A tryptophan sat among the aromatic side chains of our site, with a glycine-rich loop close by. It belonged to a bacterial peptidyl-prolyl cis-trans isomerase, and our starting point against that target was an 86-residue minibinder. Every structure and binding effect you will hear about was computed, not measured, and could be mistaken.

The target read: MPRLFPLAGAALIAMTAAANADFVTLPSGLKYQDEVVGTGPEPKTGQQVTVHYTGWLYEKGQKGKKFDSSRDRGQPFTFQIGAGQVIRGWDEGVATMKAGGKRTLVIPPEMGYGARGAGGVIPPNATLLFDVELFGAK

The starting binder read: QLKTYKDVVISKEQLEELKKIISEGIRENLSDEEIIRKVAKKIKEFYPELDEDEVYKVLMKGFKQNLARNPEQAAVSVIKEVFKIQ

Folding the sequences together gives this model.
């Protein structure tokens, strides 16, 4: 008995479209996904950028323990982009955002804290997930 | 809001001593806790009236609010946030 293929196909297309927000993987191994693409300018190397962020351990493809958030402190975070003031995953991952953007970064250990870890809260060889909102650059 | 010691002045020379402790600790693969403890101990040597454990707790709390920074920049940033620098 032939089955009505078009109805199943239409439902799958709708579900697939809703679930197809994939990470972009860069040659460095950094992954990103834009929640919101900003309409303002990209930062230029050496500028002071202002962000809000939240960071989690990323374990087995899922958010693990939250280890830091500028939103919890109620203060945006500033840094000089491209200057090595922050972990490499941020210097690369924020550099192509546009002001007003919201981006998720998945940062492999070699672009984060490597074998050393950090602060007693980031273990050795941890993959990190960050949500980053870029307000602007000066 | 991080507690501060803004009535305590760290001279340029003292800051350079603290930076050396940090860079050497990183090079020797010390933990962040060990490095911040060494910094707190050196600050108490500069200012014996300070409580080393309290200084350590304040610096370590501020360091954990700077985890997006590399470790050296995080440690230096929290020292500058907590103390007055000449």
């Amino acid at each position: 008995m032939p089955r009505l293929f078009p109805l199943a196909g239409a439902a799958l297309i709708a579900m697939t479209a809703a679930a197809n927000a994939d990470f972009v993987t860069l040659p460095s191994g950094l992954k990103y996904q834009d929640e919101v693409v900003g309409t303002g300018p990209e930062p230029k190397t050496g500028q002071q950028v202002t962000v809000h962020y939240t960071g989690w351990l990323y374990e087995k493809g899922q958010k693990g323990k939250k280890f830091d958030s500028s939103r919890d402190r109620g203060q945006p975070f500033t840094f000089q982009i491209g200057a090595g003031q922050v972990i490499r995953g941020w210097d690369e991952g924020v550099a192509t955002m546009k002001a007003g953007g919201k981006r998720t970064l998945v940062i492999p250990p070699e672009m984060g804290y490597g074998a050393r870890g950090a602060g007693g809260v980031i273990p050795p060889n941890a993959t990190l997930l960050f949500d980053v909102e870029l307000f602007g650059a000066k | 809001q991080l507690k501060t010691y803004k009535d305590v002045v760290i001279s340029k020379e003292q800051l350079e001593e603290l930076k050396k402790i940090i860079s050497e600790g990183i090079r020797e693969n010390l933990s962040d806790e060990e490095i911040i403890r060494k910094v707190a101990k050196k600050i108490k040597e500069f200012y014996p009236e300070l409580d080393e454990d309290e200084v350590y707790k304040v610096l370590m709390k501020g360091f954990k609010q700077n985890l997006a920074r590399n470790p050296e920049q995080a440690a230096v940033s929290v020292i500058k946030e907590v103390f007055k620098i000449q």

That tryptophan was the target's Trp90. A binder loop laid Ala68 against it and the target's Phe77, while the binder's Asp32 formed a salt bridge with the target's Arg116. A script chose the swaps, each time editing the best design so far, which I'll call the working design.

We began with Leu30Ala/Asn66Phe, and predicted affinity decreased. The model could no longer place the binder reliably. Binder Leu30 had hydrogen-bonded to the target's Arg116 through its backbone, and binder Asn66 had only grazed the target's Asp68 and Phe77. Either swap could have been responsible, and both were dropped.

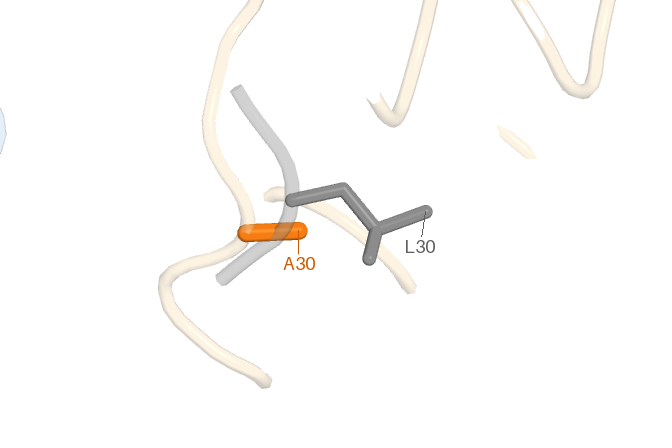
Leu30Ala, with the old side chain gray and the new one orange; target residues, blue in these close-ups, are too distant to appear here. Only one of the repeated predictions is pictured each time, with dashes for its possible hydrogen bonds; some don't hold up in repeat predictions, and the text doesn't count them.

Round two, Ala68Leu/Asn70Gly, was expected to give a stronger binder. Leucine kept alanine's contacts and reached further, packing on the target's Tyr53, Ile87 and Phe130. Glycine gave up asparagine's hydrogen bonds to the target's Gly84 and Gln85, but may have let the loop bend more easily. This round could not divide the credit, and both swaps entered the working design.

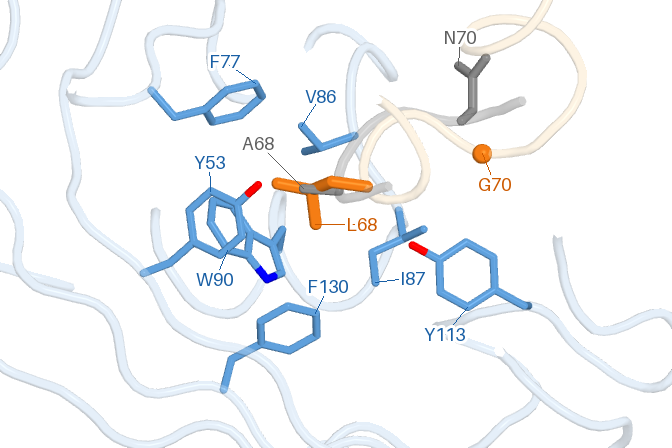
Ala68Leu/Asn70Gly, with the target's Tyr53, Phe77, Ile87, Trp90 and Phe130.

With Ile35Asn/Lys64Thr, predicted affinity held steady. Binder position 35 only brushed the target's Arg116, before and after. Threonine lost lysine's packing on the target's Val121, while binder Arg69 gained a hydrogen bond to the backbone of target Thr78. We kept neither swap.

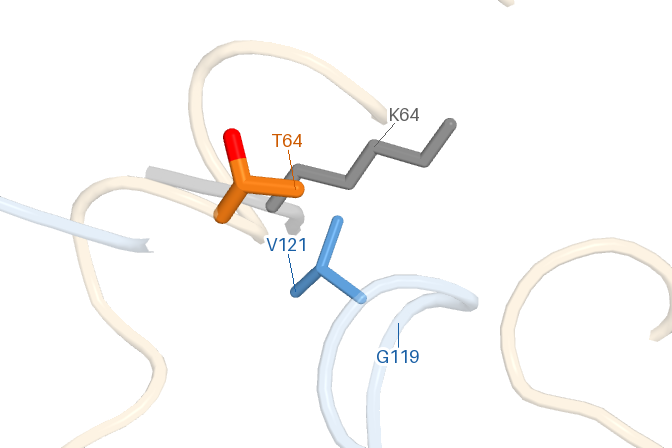
Lys64Thr, with the target's Gly119 and Val121.

Next came Ile35Gln/Leu68Phe, expected to be a far weaker binder. No dependable binding arrangement emerged. Binder Leu68 had been surrounded by the target's aromatic residues, so a rigid ring may have been too bulky there. Position 35 had just tolerated a polar residue, though glutamine could not be cleared. The pair was discarded.

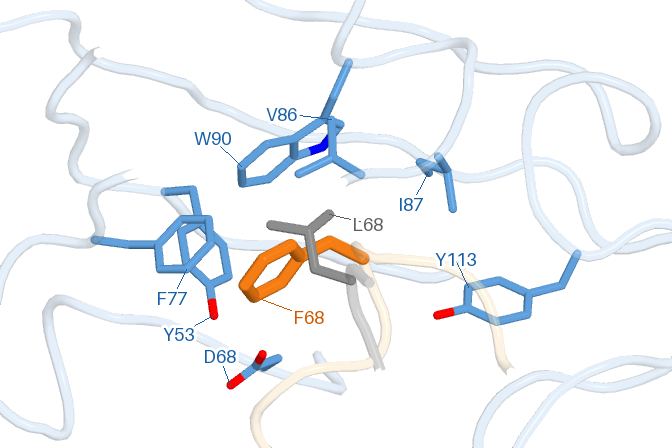
Leu68Phe, with the target's Tyr53, Phe77, Ile87 and Trp90.

Round five tried Leu67Met, and predicted affinity was essentially unchanged. Methionine preserved the backbone hydrogen bond to the target's Tyr113 and the packing on its Ala118 and Val121. It also leaned on Tyr113, to no evident benefit, so leucine stayed.

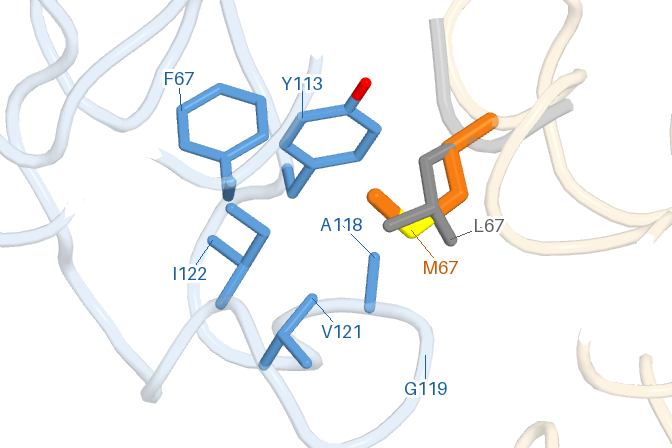
Leu67Met, with the target's Tyr113, Ala118 and Val121.

For Leu68Ile/Arg69Gly, predicted affinity fell steeply. The binder's position on the target became uncertain. Isoleucine branches close to the backbone, which might have disturbed the hydrogen bond to the target's Ile87, and glycine removed the side chain that had lain on the target's Phe77. Neither was carried forward.

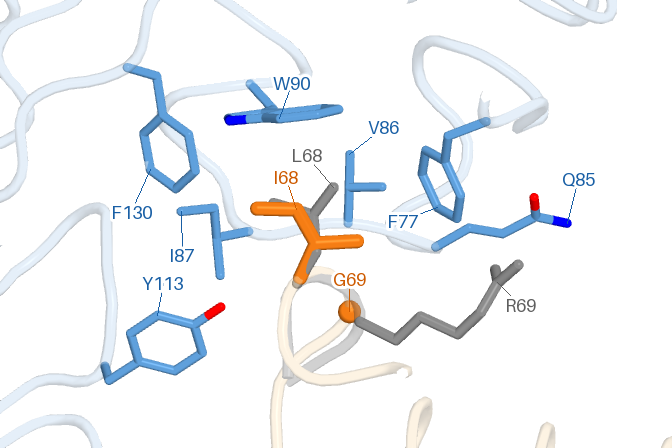
Leu68Ile/Arg69Gly, with the target's Phe77, Ile87 and Trp90.

Round seven combined Leu67Met/Gln73Asn, and a stronger binder was expected. Methionine made the same contacts as in round five. The shorter asparagine kept glutamine's hydrogen bond to the backbone of target Gly84 but lost its packing on target Gln85. Since methionine alone had been neutral, the gain probably came from asparagine or the pairing, though the contacts did not show why. Both joined the working design.

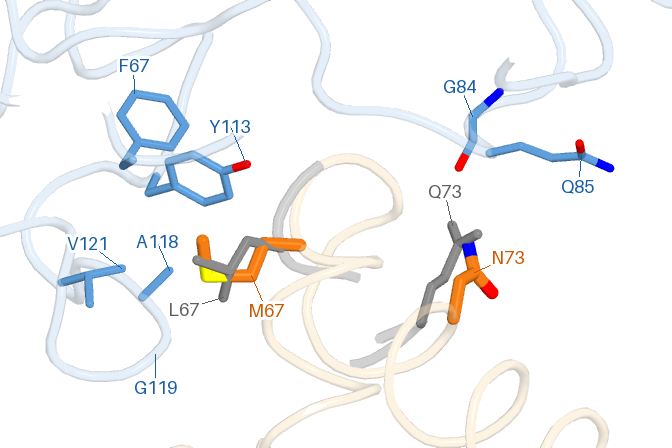
Leu67Met/Gln73Asn, with the target's Gly84, Gln85, Tyr113 and Val121.

Val76Ile left predicted affinity about where it was. Neither side chain made lasting contact with the target from this spot in the binder's fourth helix, and valine remained.

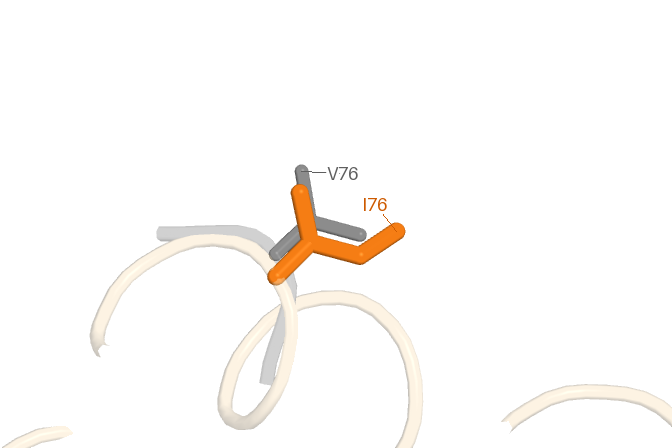
Val76Ile, with no target residue near enough to be drawn.

Then came Asp32Pro/Lys64Ser, and predicted affinity decreased sharply. The model found no convincing complex. Proline could supply neither aspartate's salt bridge to the target's Arg116 nor its hydrogen bond to the backbone of target Gly119. Binder Lys64 was by then hardly in contact, so I suspected the proline, without proof. We set both aside.

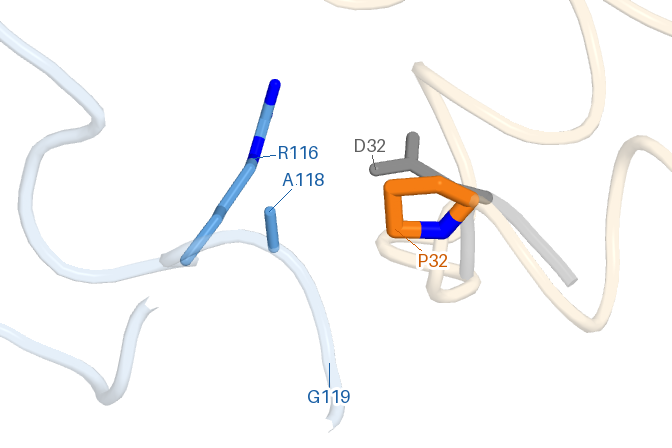
Asp32Pro, with the target's Arg116, Ala118 and Gly119.

In round ten, Leu30Phe made no real difference to predicted affinity. The hydrogen bond to the target's Arg116 survived, as suits a contact made by the binder's backbone. The working design kept leucine.

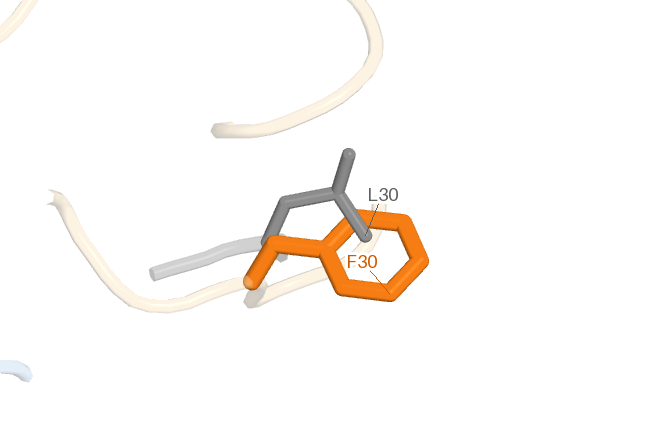
Leu30Phe, with no target residue within drawing range.

Round eleven was Leu68Ala, and the result was expected to be a much stronger binder. Alanine gave up packing on the target's Tyr53, Ile87 and Phe130, but retained Phe77, Trp90 and the backbone hydrogen bond with Ile87. Nearby, binder Lys64 regained the target's Val121, and the backbone of binder Gln65 bonded to the target's Arg73.

So the side chain that touched less did better, perhaps because it let the whole loop settle. In hindsight, Gly70 was the likelier source of the gain in round two. Alanine went back into the working design.

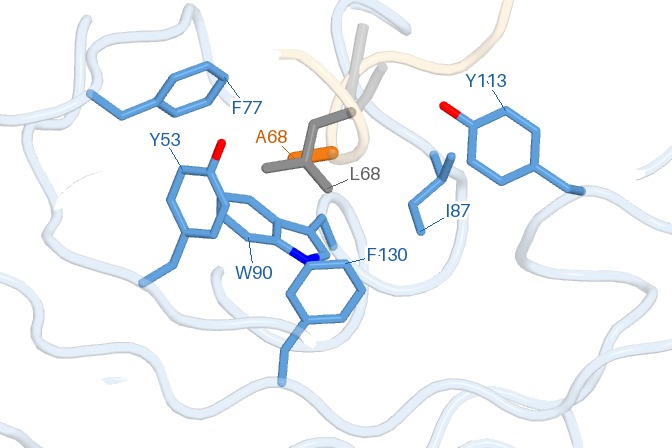
Leu68Ala, with the target's Tyr53, Phe77, Ile87, Trp90 and Phe130.

With Met67Leu, predicted affinity decreased. In the current design, methionine packed on the target's Phe67, Asp68, Val121 and Ile122, and its backbone bonded to target Asp68 and Tyr113. Leucine held only Val121 and Tyr113. The two had been interchangeable beside binder Leu68, so methionine's flexible reach apparently paid off only in the revised loop. It stayed.

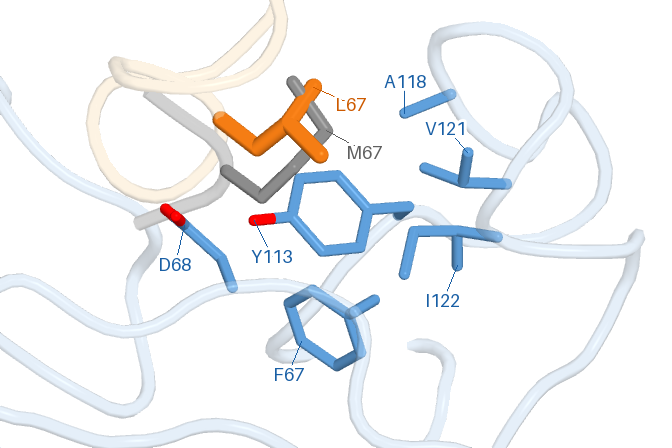
Met67Leu, with the target's Phe67, Asp68, Val121 and Ile122.

Round thirteen, Gln65Lys, was expected to yield a weaker binder. At this position in the binder's third helix, lysine kept the backbone hydrogen bond to the target's Arg73, but lost the packing on it and the bond to target Tyr53. A positive charge beside arginine was plausibly unwelcome, and we retained glutamine.

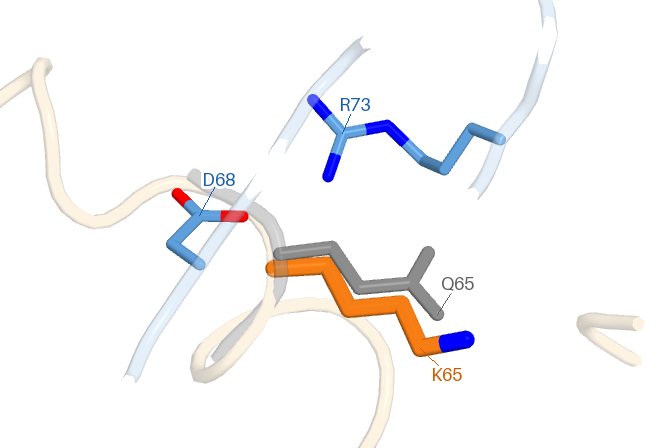
Gln65Lys, with the target's Asp68 and Arg73.

After Arg69Trp, predicted affinity dropped a long way. Tryptophan still lay on the target's Phe77 and added packing on its Gln85, but arginine's hydrogen bond to the backbone of target Thr78 vanished. Binder Gln65 and Met67 also lost packing, suggesting that the large ring displaced the loop. Arginine stayed.

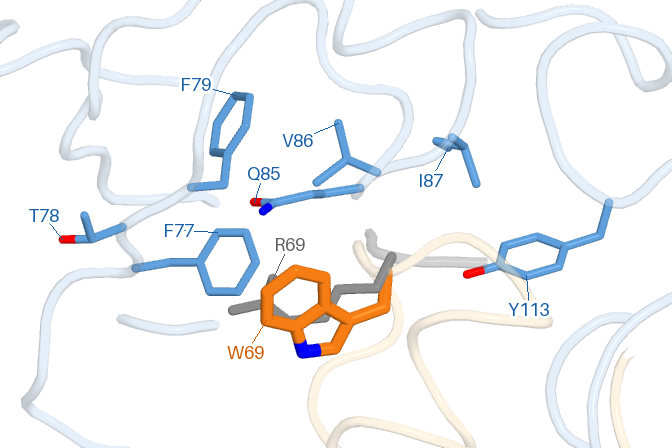
Arg69Trp, with the target's Phe77, Thr78 and Gln85.

Lys6Tyr/Asn73Lys was expected to be a much weaker binder. Binder position 6 had no persistent target contact either way. Binder Asn73 had bonded to the backbone of target Gly84 and, in this design, packed on target Gln85, whereas lysine merely skimmed Gly84. That loss seemed the likelier cause, and neither swap was kept.

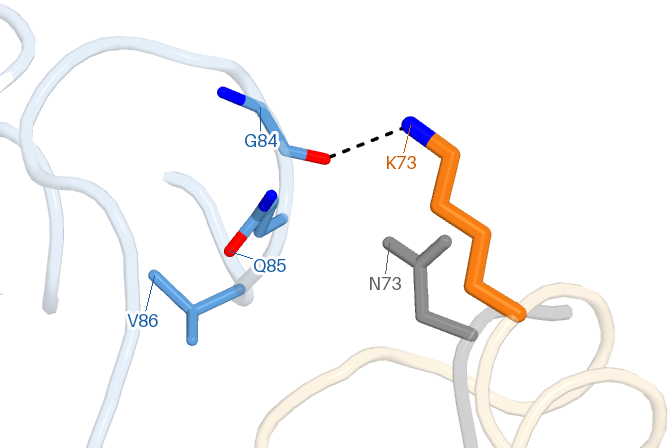
Asn73Lys, with the target's Gly84, Gln85 and Val86.

Round sixteen brought Asp32Leu/Gln65Leu, and predicted affinity decreased greatly. Binder Leu32 traded the salt bridge to target Arg116 and the bond to target Gly119 for packing on target Ala118. Binder Leu65 still packed on the target's Arg73 but lost its backbone bonds to that residue and target Tyr53. Hydrophobic contact apparently could not replace the polar links, though the two swaps' shares were unknown. Both were dropped.

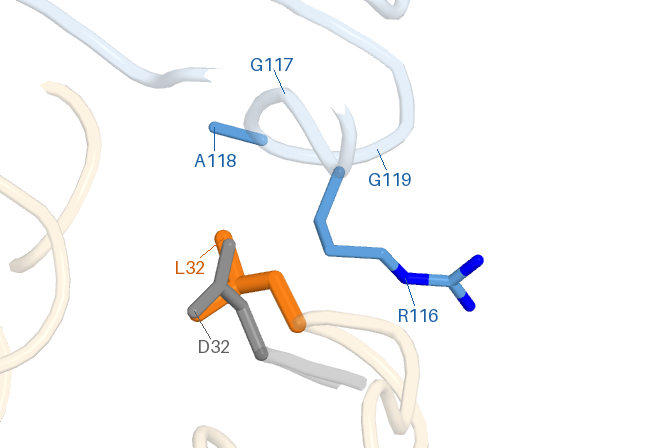
Asp32Leu, with the target's Arg116, Ala118 and Gly119.

The best design overall was therefore the one from round eleven, carrying Leu67Met/Asn70Gly/Gln73Asn relative to the start. It was expected to be a far stronger binder than the original, and its interface was modelled with confidence.

Its sequence read: QLKTYKDVVISKEQLEELKKIISEGIRENLSDEEIIRKVAKKIKEFYPELDEDEVYKVLMKGFKQNMARGPENAAVSVIKEVFKIQ

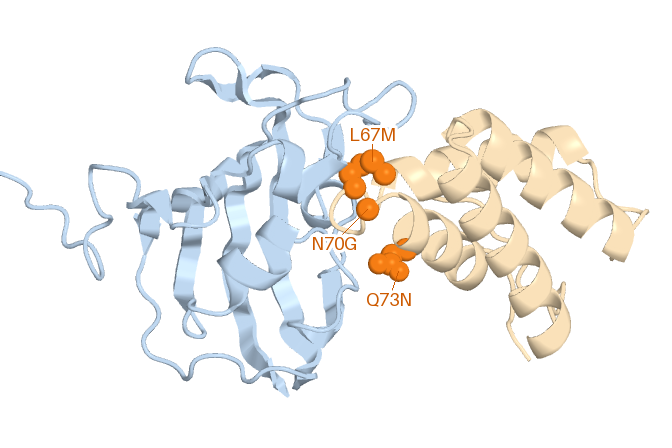
The whole final complex, with the target pale blue, the binder pale orange and side chains that differ from the start as orange spheres.

So what did this target want? The predictions favored a closely fitted binder loop, with a small alanine at 68 against the target's Phe77 and Trp90. Beside it, they favored flexible, hydrophobic methionine at 67, reaching the target's Phe67, Val121 and Ile122, and arginine at 69, lying on target Phe77 and bonding to target Thr78. Glycine at 70 probably helped shape that loop.

Around it, they favored polar binder residues: aspartate at 32 for the target's Arg116, neutral glutamine at 65 beside the target's Arg73, and asparagine at 73 for the backbone of target Gly84. Binder positions 30, 35, 64 and 76 each tolerated a swap without gaining from it.

The predictions argued against extra bulk at binder position 68, tryptophan at 69 and lysine at 65. Less certainly, because those swaps came in pairs, they argued against lysine at 73 and against losing the acid at 32. At the center of this site, they favored a small side chain over a larger one that touched more of the target.